User: The target is an RNA polymerase sigma-70 domain-containing protein from Bacillota: MDKKDFLKALEEMLSIAKTNGNQITKEELLDYFSDIPMNEEAKKLLFDTYEEAGIRIIGYEKEKTGEKKEEREAEEQKESEVLAFYEKEVEGLDLPDEDSQKQLLKEWLEGQGSQEQIIECLLPAVMEIARRHKGEGVLYADLIQEGNIGLLEAVGTYEGKDEEEFLKYAARAVEEAMLNSIAAQKGSDSIGEQMAMKANRLDEASSHLAKELGREPKAEELAEYLSMTIEEVKDIMKISLDAISVMETDITLKES

The starting minibinder is: MSERRREIFEDLMWQLYLQYKRQVERARENGGSEDDIQFMFVFFMRRLFKLAKAEREAEEASQ

Where do they meet?

Expert: Two binder helices lie against a mostly helical site. The first touches target Phe6, Tyr86 and Leu152; the second meets target Phe33, Leu45, Val82 and several acidic residues. All structures and binding outcomes here are computed predictions, not measurements.

User: Round 1 changes the binder's Phe39 to Gln and Phe49 to Lys. What happens?

Expert: It comes out far behind the start in the prediction, with no reliable binding arrangement. Both rings belong to the second helix, Phe39 resting against target Ala42 and Leu45, and Phe49 against target Leu14 and Tyr50. Polar replacements probably suit these greasy patches poorly, though either could be responsible.

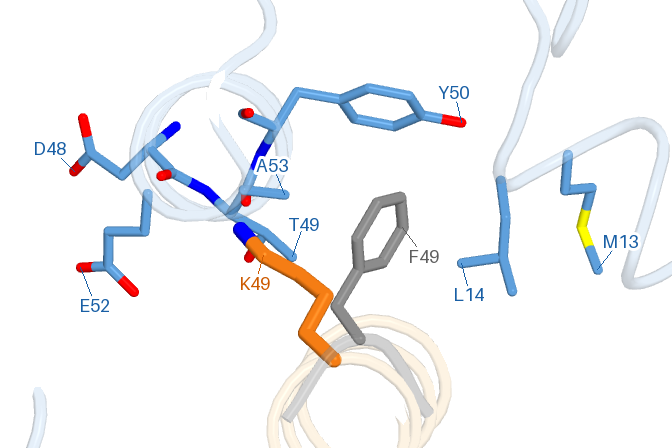
Binder Phe49 to Lys, overlaid on the earlier pose near target Leu14 and Tyr50, with the old side chain gray, the new orange and target residues blue. Only one of the repeated predictions is pictured each time, with dashes for its possible hydrogen bonds; the text follows the consensus of the predictions, so the two can differ.

User: What about Asn30 to Glu with Phe39 to Tyr?

Expert: This pair comes out ahead in the prediction and becomes the current lead. Asn30, in the first helix, has no stable partner, whereas Glu30 forms a salt bridge with target Lys88. Tyr39 keeps an aromatic ring against target Glu41, Leu45 and Lys78, though it loses Ala42. Neither replacement can be credited alone.

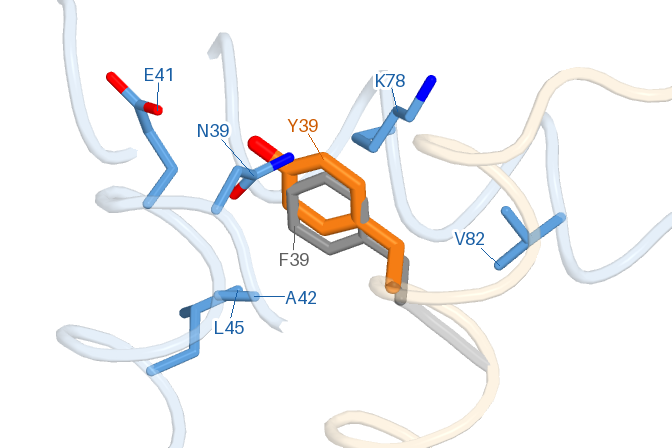
Binder Phe39 to Tyr, near target Glu41, Leu45 and Lys78.

User: And Glu30 to Leu, Gln38 to Glu, Arg56 to Leu and Glu57 to Ile?

Expert: The prediction puts them far behind the current lead. Leu30 trades the salt bridge for contact with target Phe85. Glu38 keeps a hydrogen bond to target Asn39 but loses that residue's backbone and the packing against Pro37 and Met38. Binder positions 56 and 57 hardly engage either way, so the lost polar contacts are likelier causes.

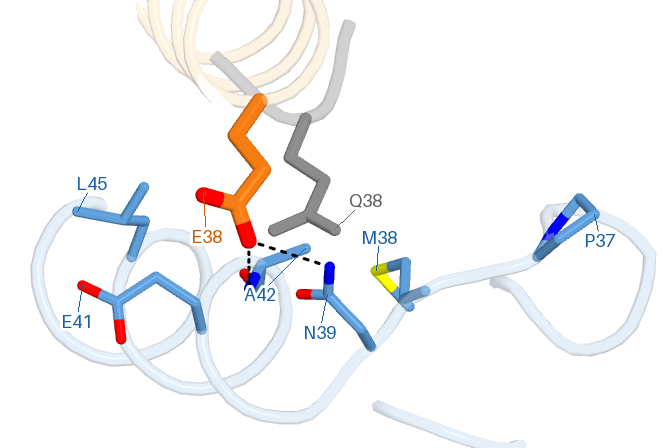
Binder Gln38 to Glu, beside target Pro37, Met38 and Asn39.

User: How do Glu10 to Leu and Leu12 to Phe fare?

Expert: They come out about level in the prediction, so the current lead stays. Leu10 touches target Leu7, as Glu10 does. Phe12 keeps target Ile119 and Leu152 and reaches Leu123, Leu151 and Val155. This hydrophobic patch seems to accommodate a ring without a net benefit.

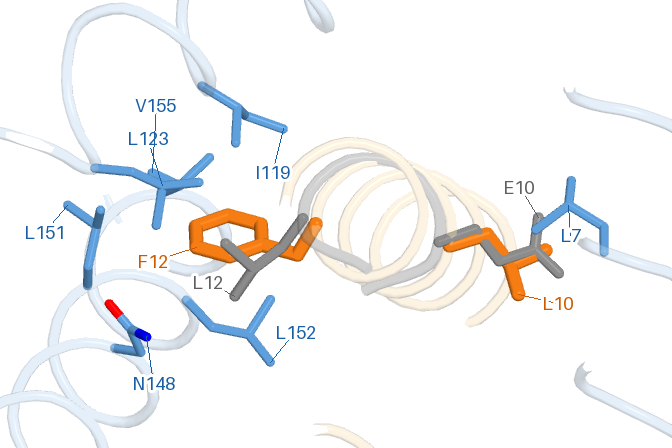
Binder Leu12 to Phe and Glu10 to Leu, with target Leu7, Ile119 and Leu152.

User: Met13 to Leu and Gln19 to Ile?

Expert: The predicted standing is essentially unchanged, and neither is kept. Leu13 covers target Phe6 and Leu10 as methionine does, while Ile19 takes over glutamine's contact with target Tyr86. Both first-helix positions appear to tolerate these branched side chains.

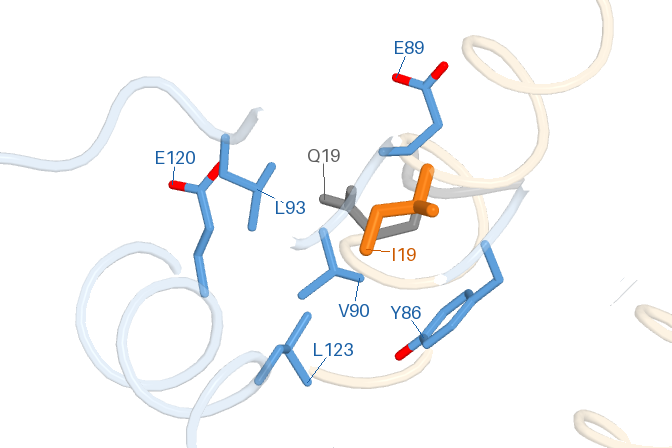
Binder Gln19 to Ile, near target Tyr86 and Glu89.

User: What follows from Lys21 to Thr and Arg22 to Glu?

Expert: That variant comes out behind in the prediction. Lys21 only grazes target Met1, so threonine gives up little. Arg22 lies against target Glu89, and Glu22 puts a negative charge beside that acid, making repulsion a plausible cause.

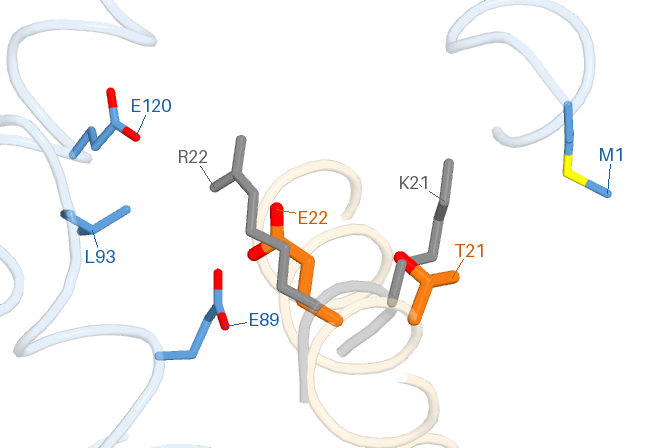
Binder Arg22 to Glu and Lys21 to Thr, with target Glu89 and Met1.

User: And Glu10 to Arg with Glu55 to Lys?

Expert: Together they fall far behind in the prediction. Arg10 still touches target Leu7, and Lys55 loses only a glancing contact with target Leu152. Binder Ile8 also loses target Gln115 and Val155, but the contacts do not clearly explain so large a drop.

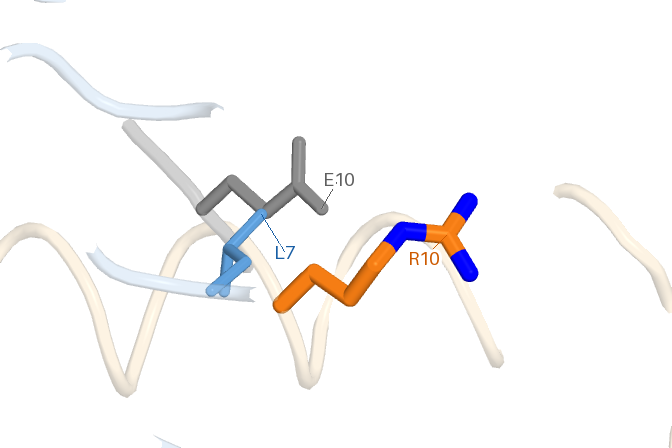
Binder Glu10 to Arg, beside target Leu7.

User: What about Leu12 to Gln, Lys21 to Arg, Asp36 to Asn and Leu48 to Lys?

Expert: These come out far behind, and the prediction finds no dependable placement. In the current lead, Leu12 meets target Ile119 and Leu152, Leu48 meets target Leu10, and Asp36 pairs with target Lys78, while Lys21 is peripheral. Making both leucines polar probably costs hydrophobic packing, and asparagine removes the charge for the salt bridge.

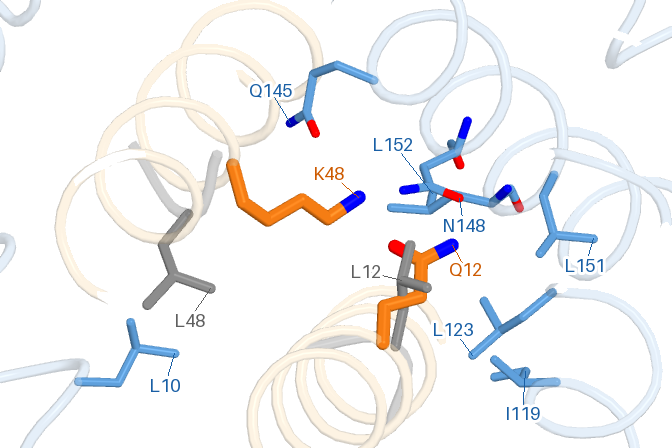
Binder Leu12 to Gln and Leu48 to Lys, overlaid on the earlier pose near target Leu10, Ile119 and Leu152.

User: How about Arg5 to Leu, Ile8 to Ala, Asp11 to Asn and Gln15 to Ile?

Expert: This first-helix set comes out ahead in the prediction and carries forward as the current lead. Leu5 exchanges a salt bridge with target Glu153 for packing against Leu152, Glu153 and Gly156. The smaller Ala8 keeps target Leu152, and its backbone hydrogen-bonds to target Gln115.

Asn11 hydrogen-bonds to target Lys3 and Gln115, giving up aspartate's salt bridge to Lys3 but also its negative charge beside target Glu116. Ile15 adds Glu116 to its contacts with target Ile119 and Glu120, and binder Arg4 gains target Trp108. A closer fit with less repulsion may explain the gain, which belongs to the whole set.

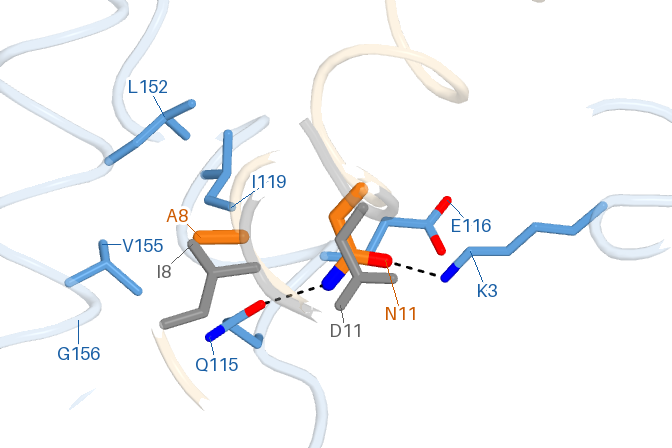
Binder Asp11 to Asn and Ile8 to Ala, near target Lys3, Gln115, Glu116 and Leu152.

User: What do Ala8 to Val and Leu12 to Val do?

Expert: They leave the design far behind the current lead in the prediction. Val8 reaches target Val155 and Gly156 but loses the backbone bond to Gln115, while the shorter Val12 loses target Asn148. Binder Arg4 also parts from target Trp108, suggesting this end of the helix seats differently.

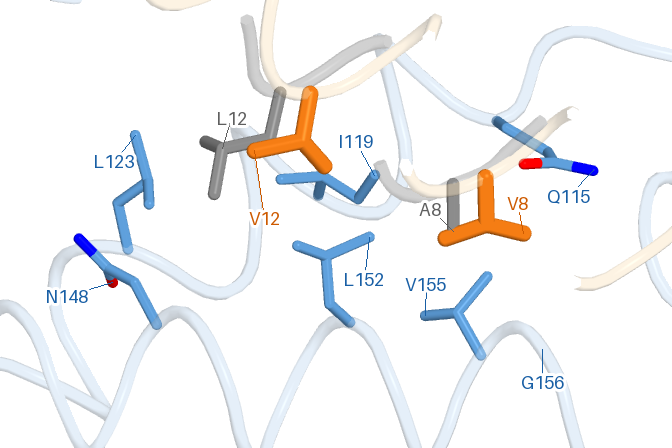
Binder Ala8 to Val and Leu12 to Val, near target Gln115, Asn148 and Leu152.

User: Tyr17 to Pro, Arg26 to Val, Met45 to Ile and Arg46 to Lys?

Expert: In the prediction this combination ends up far behind, without a trustworthy docked structure. In the current lead, Tyr17 covers target Met1 and Phe6, and Met45 sits among target Met13, Phe33 and Leu46. Arg26 pairs with target Glu89, and Arg46 with target Glu75 and Glu79. Proline may disrupt the first helix, but the other replacements could contribute too.

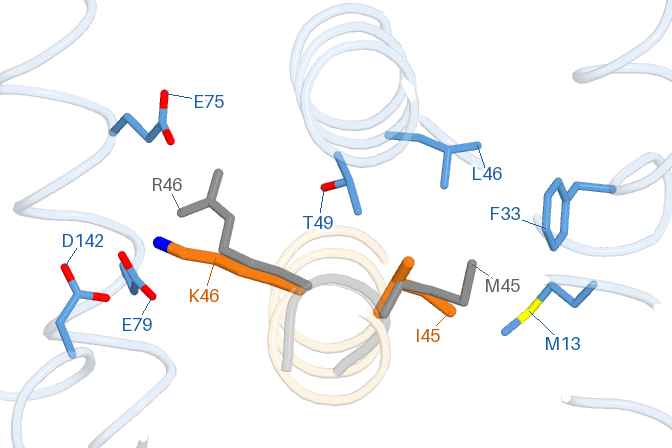
Binder Met45 to Ile and Arg46 to Lys, overlaid on the earlier pose near target Phe33, Glu75 and Glu79.

User: And Phe9 to Tyr with Arg47 to Gln?

Expert: The prediction has them roughly even with the current lead, which stays. Tyr9 preserves the ring against target Leu152. Gln47 still rests on target Gln145, though its backbone hydrogen bond is gone, so arginine's charge seems dispensable here.

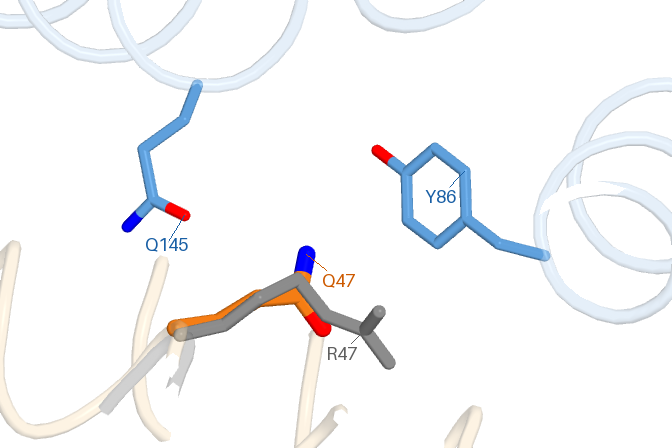
Binder Arg47 to Gln, near target Tyr86 and Gln145.

User: What about Phe43 to Leu, Arg46 to Ser, Arg47 to Gln and Leu51 to Val?

Expert: This second-helix set comes out behind in the prediction. Leu43 loses the ring's contacts with target Leu45, Lys78, Glu79 and Val82. Ser46 loses the salt bridges to target Glu75 and Glu79, and Val51 no longer sits firmly on target Ile149. Gln47 keeps target Gln145 and appears tolerated in the previous round, pointing toward the other replacements.

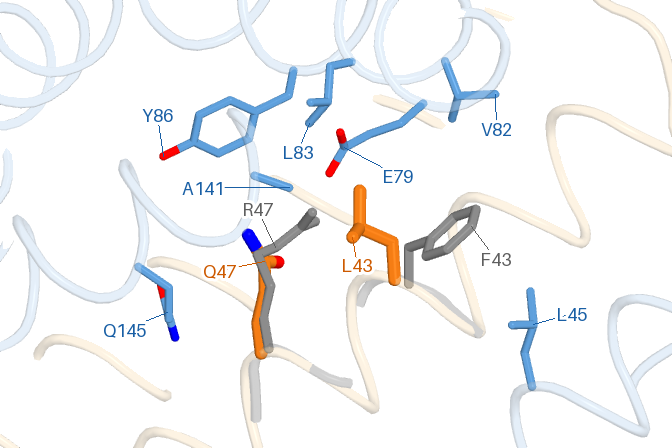
Binder Phe43 to Leu and Arg47 to Gln, near target Leu45, Val82 and Gln145.

User: Glu7 to Pro, Ala8 to Ser, Glu10 to Asp and Phe49 to Ile?

Expert: Far behind is where the prediction places them. Pro7 and Ser8 only brush target Gln115, loosening the earlier contacts, while Asp10 keeps target Leu7. Ile49 holds target Thr49 and Tyr50 but loses Leu14 and Ala53. A disturbed first helix and a less well filled hydrophobic patch could both matter.

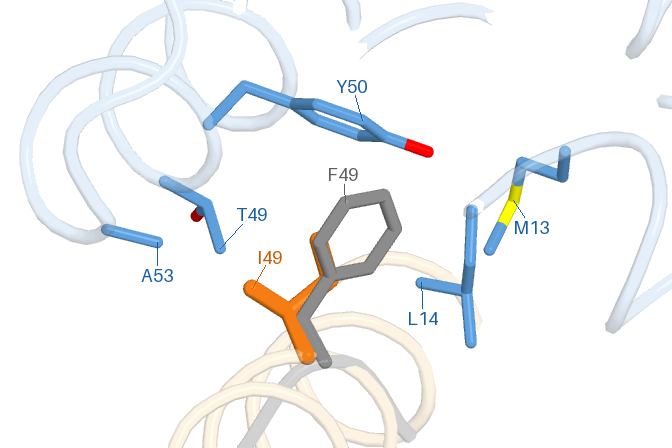
Binder Phe49 to Ile, among target Leu14, Thr49, Tyr50 and Ala53.

User: How do Ile15 to Leu and Phe41 to Lys compare?

Expert: They come out behind the current lead in the prediction. Leu15 keeps isoleucine's partners. Lys41 still touches target Phe33, Ile36 and Met38, and adds a bond to Phe33's backbone and a salt bridge with target Asp35. Those additions may not repay placing a charge on a greasy patch.

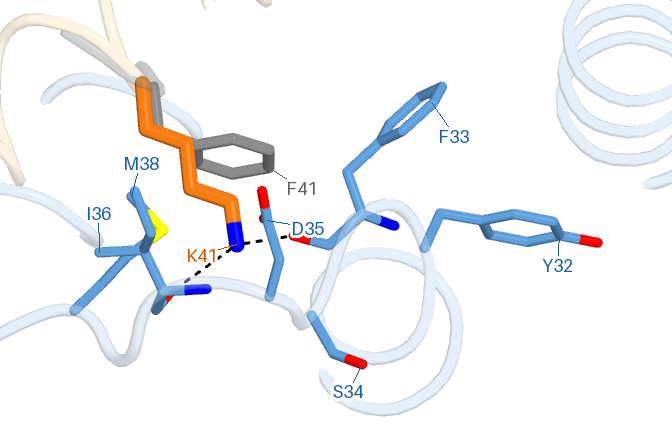
Binder Phe41 to Lys, near target Phe33, Asp35, Ile36 and Met38.

User: And Leu5 to Met, Arg26 to Gln, Leu51 to Glu and Ala52 to Ser?

Expert: The predicted result falls far behind. Met5 retains only target Gly156, and Gln26 swaps the salt bridge with target Glu89 for contact with Lys88. Glu51 merely skims target Ile149, while Ser52 stays on target Leu14. Lost packing and lost charge pairing probably combine.

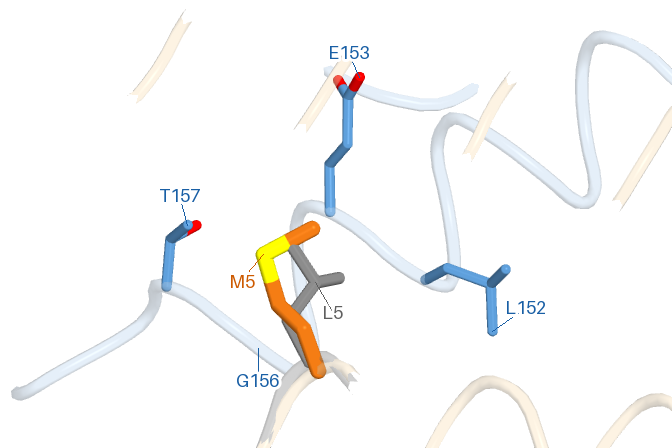
Binder Leu5 to Met, near target Leu152, Glu153 and Gly156.

User: Which design is best overall?

Expert: The round 9 design, which comes out far ahead of the start in the prediction, with a confidently modelled interface. It carries Leu5, Ala8, Asn11, Ile15, Glu30 and Tyr39, although Glu30's salt bridge is absent from its model.

Its sequence is: MSERLREAFENLMWILYLQYKRQVERAREEGGSEDDIQYMFVFFMRRLFKLAKAEREAEEASQ

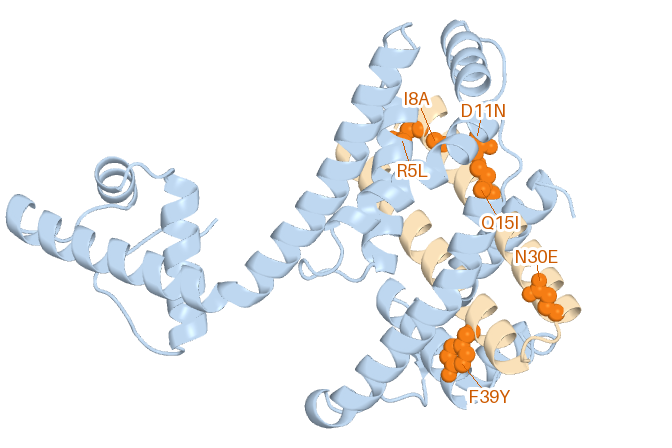
The whole final complex, with the target pale blue, the binder pale orange and side chains differing from the start as orange spheres.

User: What does this target want from a binder?

Expert: The predictions favor a hydrophobic second-helix face, with aromatic rings at binder positions 39, 41, 43 and 49, supported by Met45, Leu48 and Leu51. On the first helix they favor Leu5, Ala8, Asn11 and Ile15 together, with leucine or phenylalanine at 12 against target Leu152. Binder Arg22 and Arg26 complement target Glu89, Arg46 meets target Glu75 and Glu79, and Gln38 hydrogen-bonds to target Asn39.

They disfavor charges on the greasy patches, shortened hydrophobic anchors, acids beside target acids and prolines in the first helix. Since every round combines replacements, these preferences for individual positions remain inferences.